Designing a minibinder against archaeal ribosomal protein eL31

The binder covers a surface of the archaeal large ribosomal subunit protein eL31 made from two helices, a short strand and nearby loops. Lysines and an arginine lie there alongside nonpolar side chains, including a tryptophan. All structures and effects described here come from computation, and none from experiment.

Target sequence: MAEERIYTIPLRDVKENVPSSKRAAKAIRYIKKFVAKHMKNENVKLSESVNEKVWERGIKKIPSKVRVRVKTQEDGSVSVEMAE

Starting binder, 86 residues: MDPRAEIRELRRELRVVRRAMDRVTGAHARVMERLNREIRAAPDSGELRRAKRRARREFFRMYEALLSIEIAKEARIRELEAELAQ

The binder's second helix makes most of the starting contacts, with help from its first. Every substitution is in the binder, and each candidate is compared with the parent sequence, the best design up to that point.

1. Is complex formation favoured or disfavoured by tryptophan in place of Phe59? Prediction: Favoured. The phenylalanine, on the second helix, rests against target Trp55. Tryptophan keeps that contact and also reaches target Ala25, so the larger ring probably covers more nonpolar surface. This candidate becomes the parent sequence.

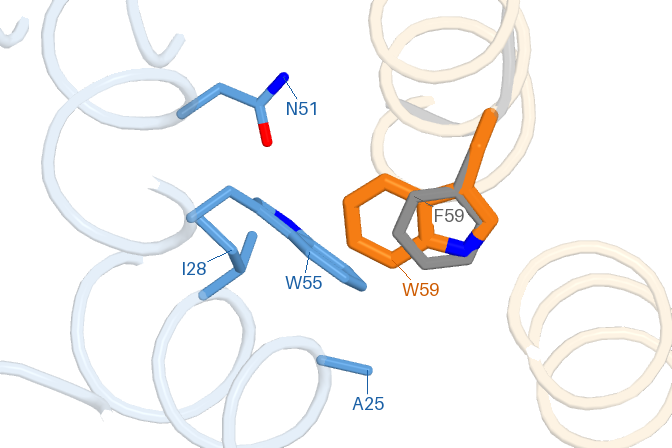
Tryptophan in place of Phe59 near target Ala25 and Trp55, with the old side chain gray, the new one orange and target residues blue, as in every close-up. These views use one predicted model apiece and draw its polar contacts as dashes; only those that persist from model to model count as bonds in the text.

2. Does binding improve with leucine in place of Glu9 and asparagine in place of Arg56 and Glu64, plus phenylalanine in place of Tyr63? Prediction: No, it gets worse. Glu64 forms a salt bridge with target Lys32 and a hydrogen bond to the backbone of target Leu46, whereas asparagine only grazes Lys32. Phe63 cannot hydrogen-bond to the backbone of target Ala25, and Asn56 trades packing on target Trp55 for a backbone hydrogen bond with target Asn51. Position 9 has no lasting contact either way. The lost charge at 64 is a plausible cause, though it is not isolated.

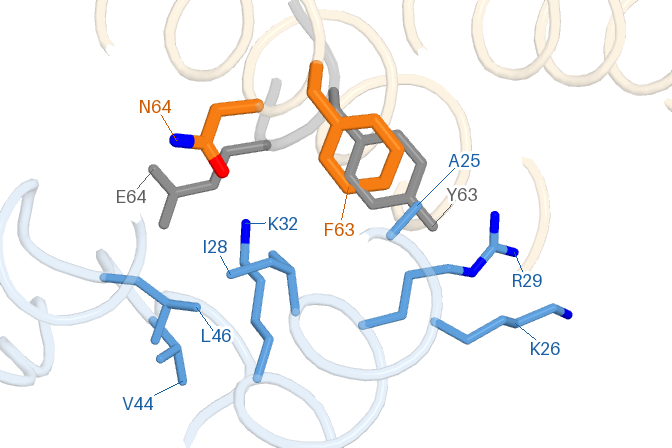
Phenylalanine in place of Tyr63 and asparagine in place of Glu64, near target Ala25, Ile28, Lys32 and Leu46.

3. Is the effect on affinity enhancing, neutral or detrimental with histidine in place of Arg18 and Glu74, glutamine in place of Glu70 and valine in place of Ile71? Prediction: Strongly detrimental. The candidate cannot be placed reliably on the target. In the parent sequence, Glu70 pairs with target Arg29 and Lys33, Glu74 pairs with Lys33, and Ile71 lies against target Lys32, Lys33 and Glu42. Removing these acids may outweigh any relief from removing binder Arg18, which sits near the same positive patch.

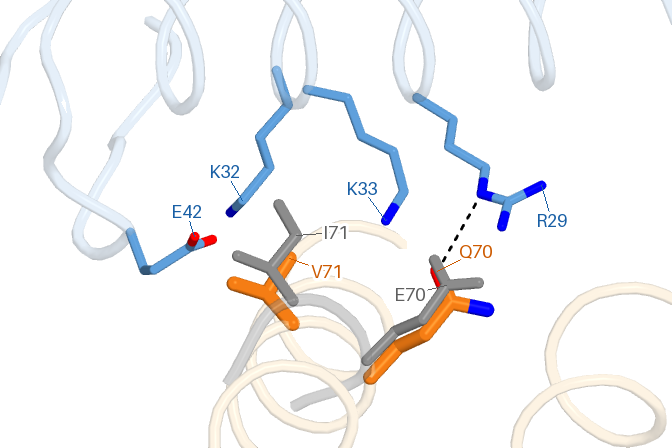
Valine in place of Ile71 and glutamine in place of Glu70, near target Arg29, Lys32, Lys33 and Glu42.

4. Does it help, hurt or make no difference to put asparagine in place of Arg57 and Phe60, glutamine in place of Tyr63 and isoleucine in place of Leu67? Prediction: It hurts badly. No dependable bound arrangement emerges. Binder Phe60, Tyr63 and Leu67 normally gather around target Ile28, while Arg57 leans on target Glu48. Exchanging aromatic rings for polar amides probably dismantles this nonpolar centre, although no single substitution can be blamed.

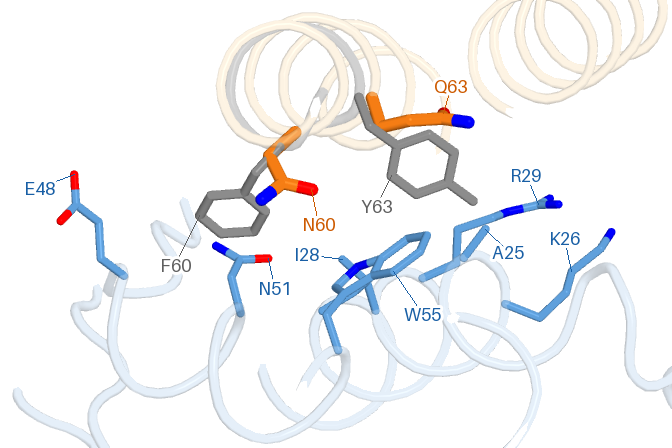
Asparagine in place of Phe60 and glutamine in place of Tyr63, near target Ala25, Ile28, Glu48 and Asn51.

5. Is complex formation favoured or disfavoured by leucine in place of Glu70? Prediction: Strongly disfavoured. The glutamate, on the second helix, forms salt bridges with target Arg29 and Lys33. Leucine merely brushes Arg29 and offers no negative charge, which likely leaves this basic patch poorly compensated.

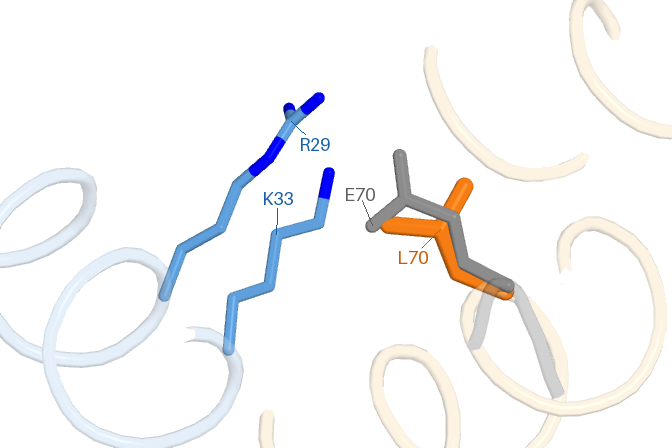
Leucine in place of Glu70, beside target Arg29 and Lys33.

6. Does binding improve with leucine in place of Ala29, tyrosine in place of Phe60, arginine in place of Leu67 and glutamine in place of Glu74? Prediction: No, it becomes much worse. The binding position is too uncertain to read new contacts. Binder Ala29 has no regular partner to lose, but Phe60 is closely surrounded, Leu67 lies against target Ile28, Arg29 and Lys32, and Glu74 pairs with target Lys33. Adding a positive charge and removing a negative one here could contribute, as could the extra hydroxyl at 60.

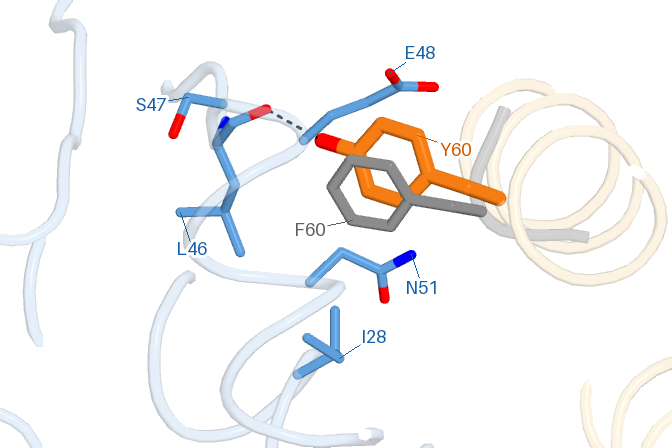
Tyrosine in place of Phe60, among target Ile28, Leu46, Ser47, Glu48 and Asn51.

7. How does aspartate in place of Glu70 affect affinity: is it enhancing, neutral or detrimental? Prediction: Strongly detrimental. Aspartate keeps the salt bridge to target Arg29 but loses the one to target Lys33, and binder Glu74 gains a pairing with Arg29. Since the charge is unchanged and the side chain is one carbon shorter, the position seems to need glutamate's reach as well as its charge.

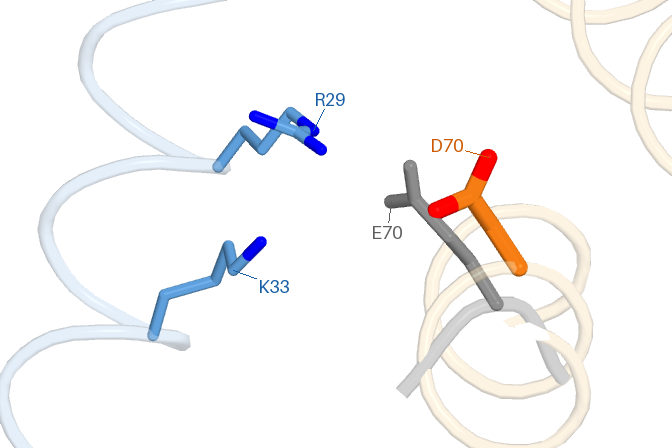
Aspartate in place of Glu70, beside target Arg29 and Lys33.

8. How does isoleucine in place of Ala29 rate: helps, hurts or neutral? Prediction: Helps. The alanine, on the first helix, makes no consistent contact. Isoleucine extends to target Trp55 and the loop residue Ile59, probably burying nonpolar surface that alanine is too small to cover. This candidate becomes the parent sequence.

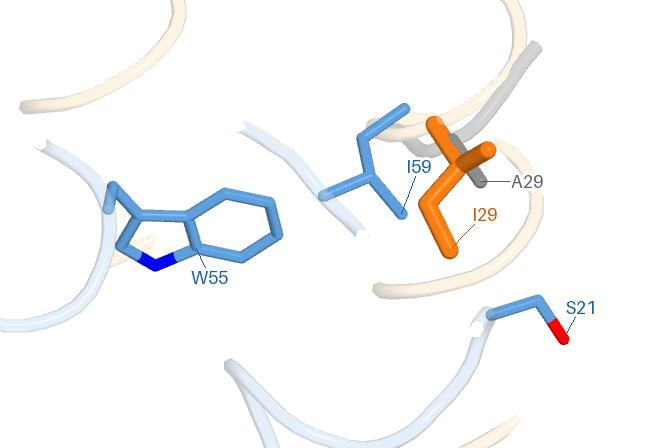
Isoleucine in place of Ala29, near target Ser21, Trp55 and Ile59.

9. Is complex formation favoured or disfavoured by tyrosine in place of Phe60? Prediction: Strongly disfavoured. Phenylalanine nestles among target Ile28, Leu46, Ser47, Glu48 and Asn51. Tyrosine gains a hydrogen bond to the Leu46 backbone but loses the packing with Ile28, Ser47 and Glu48, while binder Glu64 gives up its own bond to that backbone. The site appears unable to take a hydroxyl without unseating the ring.

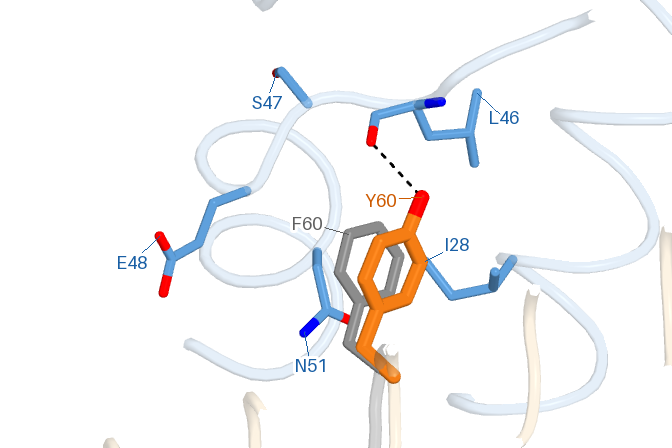
Tyrosine in place of Phe60, with target Ile28, Leu46, Ser47, Glu48 and Asn51 around it.

10. Does tryptophan in place of Glu70 improve binding? Prediction: No, it makes binding much worse. The salt bridges with target Arg29 and Lys33 give way to glancing contact. As with leucine, nonpolar bulk seems unable to stand in for a well-placed acid.

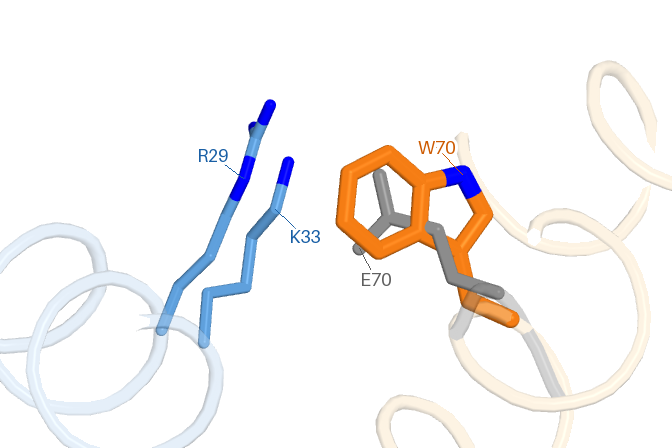
Tryptophan in place of Glu70, beside target Arg29 and Lys33.

11. Is the effect on affinity enhancing, neutral or detrimental with serine in place of Thr25, phenylalanine in place of Trp59 and Tyr63, and leucine in place of Glu64? Prediction: Strongly detrimental. Ser25 hardly meets target Ala25, which threonine packs against. Phe59 keeps target Trp55 but lets go of target Ala25 and Ile28, and Phe63 lacks tyrosine's hydrogen bond. Leu64 touches target Leu46 but cannot pair with target Lys32. Undoing the earlier gain at 59 and removing the acid at 64 may both contribute.

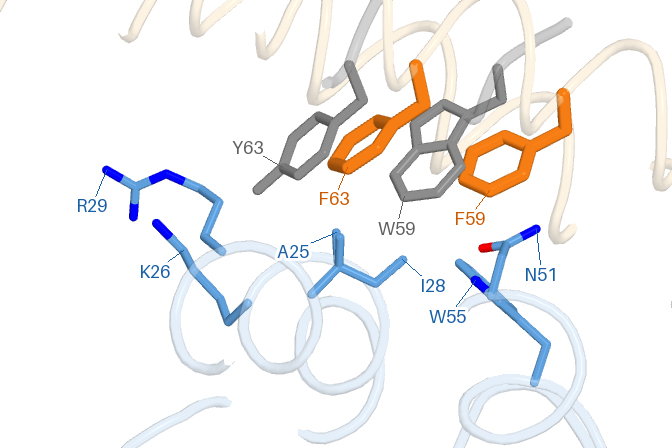
Phenylalanine in place of Trp59 and Tyr63, near target Ala25, Ile28 and Trp55.

12. Does it help, hurt or make no difference to put tryptophan in place of Met21 and His28, and tyrosine in place of Leu67 and Glu70? Prediction: It hurts badly. No trustworthy model of the complex results. In the parent sequence, Met21 skims target Arg29, His28 rests on target Trp55, and Leu67 fits against target Ile28, Arg29 and Lys32. Larger rings may crowd these sites, and losing Glu70 is already costly by itself in other candidates.

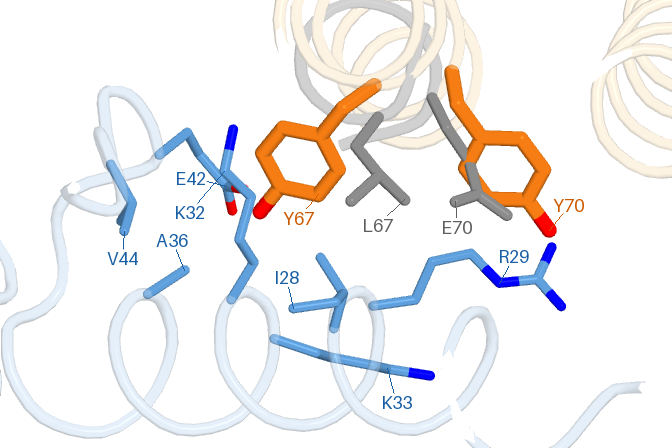
Tyrosine in place of Leu67 and Glu70, near target Ile28, Arg29, Lys32 and Lys33.

13. Is complex formation favoured or disfavoured by alanine in place of Ser68? Prediction: Neither; it is essentially unaffected. The serine, on the second helix, hydrogen-bonds to target Lys32, which alanine scarcely reaches. That bond seems dispensable, perhaps because binder Glu64 already pairs with the lysine. The parent sequence keeps serine.

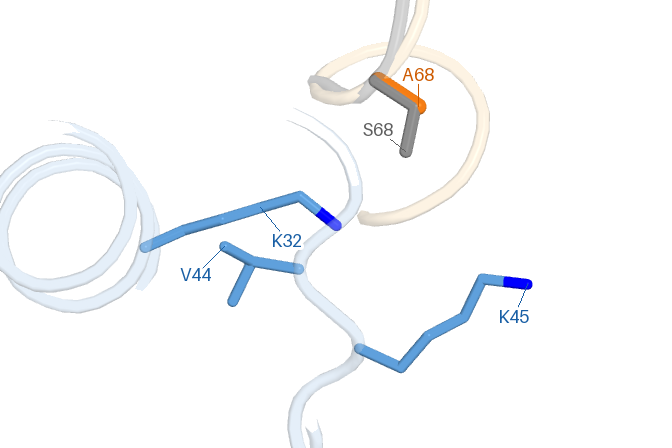
Alanine in place of Ser68, near target Lys32, Val44 and Lys45.

14. Does tryptophan in place of Thr25 improve binding? Prediction: No, it makes binding worse. The threonine, on the first helix, sits against target Ala25. Tryptophan adds packing with target Lys22, Trp55 and Ile59 and a hydrogen bond to the backbone of target Ser21, while binder Arg56 loses a salt bridge with target Glu52. The contacts do not clearly explain the decline.

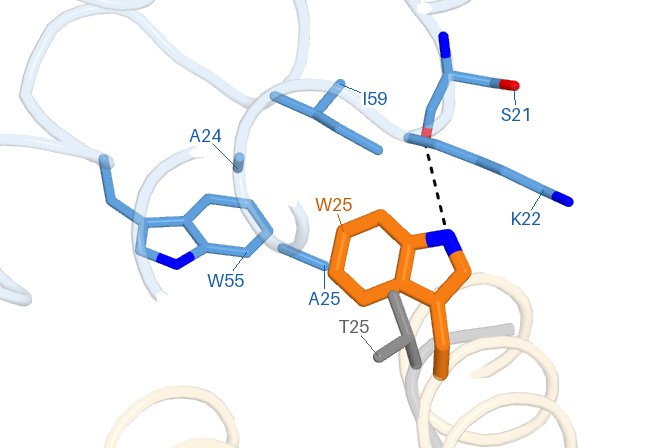
Tryptophan in place of Thr25, near target Ser21, Lys22, Ala25, Trp55 and Ile59.

15. Is the effect on affinity enhancing, neutral or detrimental with aspartate in place of Gly26, asparagine in place of Arg56, alanine in place of Met62 and phenylalanine in place of Tyr63? Prediction: Enhancing. Asp26 forms a salt bridge with target Lys22 where glycine has no steady partner, and binder Met32 now meets target Trp55. Asn56 stays against Trp55 but drops the pairing with target Glu52. Phe63 keeps its packing on target Ala25 and Ile28 without the hydrogen bond, and position 62 stays out of contact. The new charge pair may help, but the credit cannot be divided. All four substitutions enter the parent sequence.

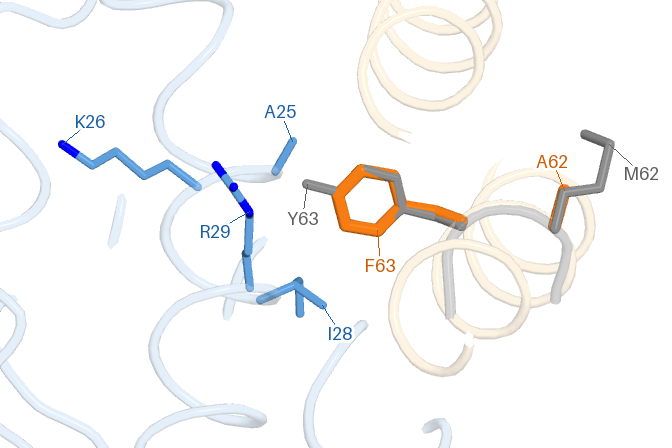
Phenylalanine in place of Tyr63 and alanine in place of Met62, with target Ala25, Lys26, Ile28 and Arg29.

16. How does phenylalanine in place of Ala75 rate: helps, hurts or neutral? Prediction: Neutral. The alanine, late in the second helix, touches target Glu42. Phenylalanine also spreads over target Ala36, Lys40 and Asn41, but this largely polar rim may offer little reward for a nonpolar ring. Alanine stays.

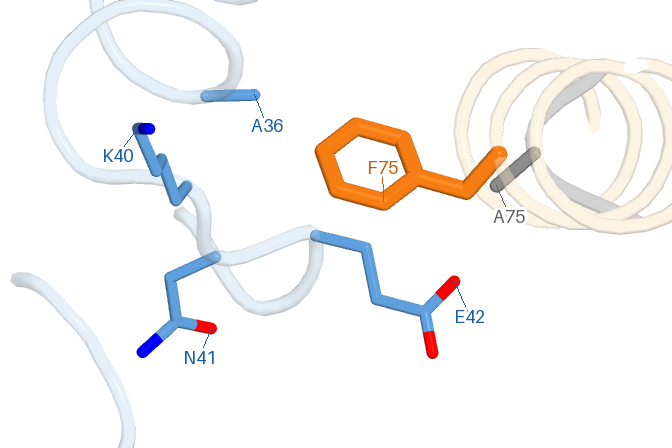
Phenylalanine in place of Ala75, near target Ala36, Lys40, Asn41 and Glu42.

17. Is complex formation favoured or disfavoured by aspartate in place of Glu64? Prediction: Neither; it is about the same. Aspartate keeps the salt bridge to target Lys32 while giving up the packing on target Lys32, Lys45 and Leu46 and the hydrogen bond to the Leu46 backbone. Charge therefore seems to matter more than length here, consistent with the poorer candidates carrying asparagine or leucine at this position. Glutamate stays.

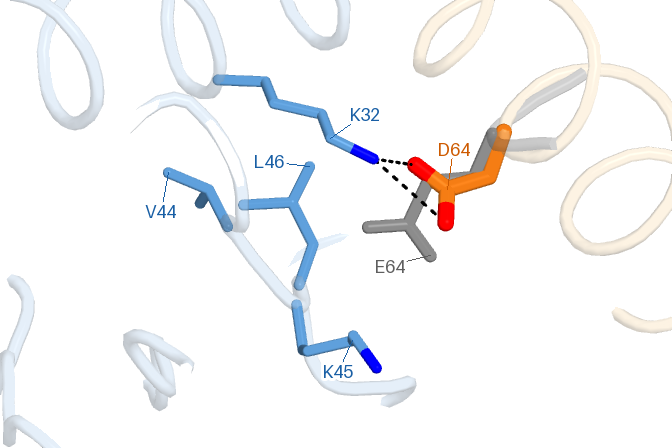
Aspartate in place of Glu64, near target Lys32, Lys45 and Leu46.

The best design overall is candidate 15, which has a confidently modelled interface and is predicted to bind far better than the start. It carries the new residues Asp26, Ile29, Asn56, Trp59, Ala62 and Phe63.

Final sequence: MDPRAEIRELRRELRVVRRAMDRVTDAHIRVMERLNREIRAAPDSGELRRAKRRANREWFRAFEALLSIEIAKEARIRELEAELAQ

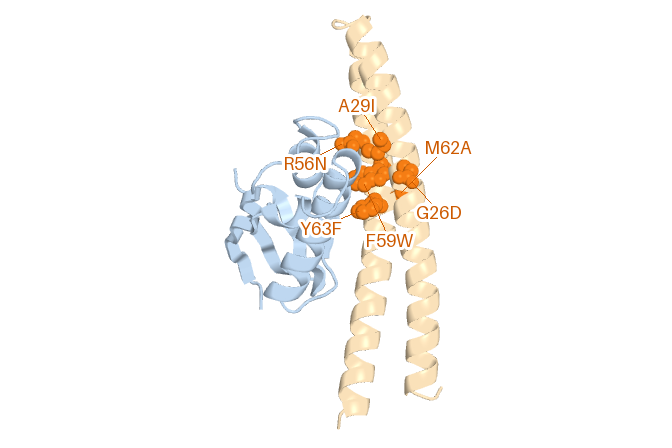
The whole final complex, with the target pale blue, the binder pale orange and the side chains that differ from the start shown as orange spheres.

What does this target want from a binder? The predictions favour a nonpolar centre flanked by acids. Binder Phe60, an aromatic ring at 63 and Leu67 cover target Ile28 and its neighbours, while binder Trp59 and Ile29 each improve the modelled fit around target Trp55. Against the target's positive charges, the predictions favour glutamate specifically at binder position 70, facing Arg29 and Lys33, and either acid at 64, facing Lys32. Binder Glu74 and Asp26 pair with target Lys33 and Lys22, though neither is tested alone.

The predictions argue against tyrosine at binder position 60, a shorter or nonpolar side chain at 70, and tryptophan at 25. Positions 68 and 75 tolerate the substitutions tried, with no predicted gain from a hydrogen bond at 68 or a larger ring at 75.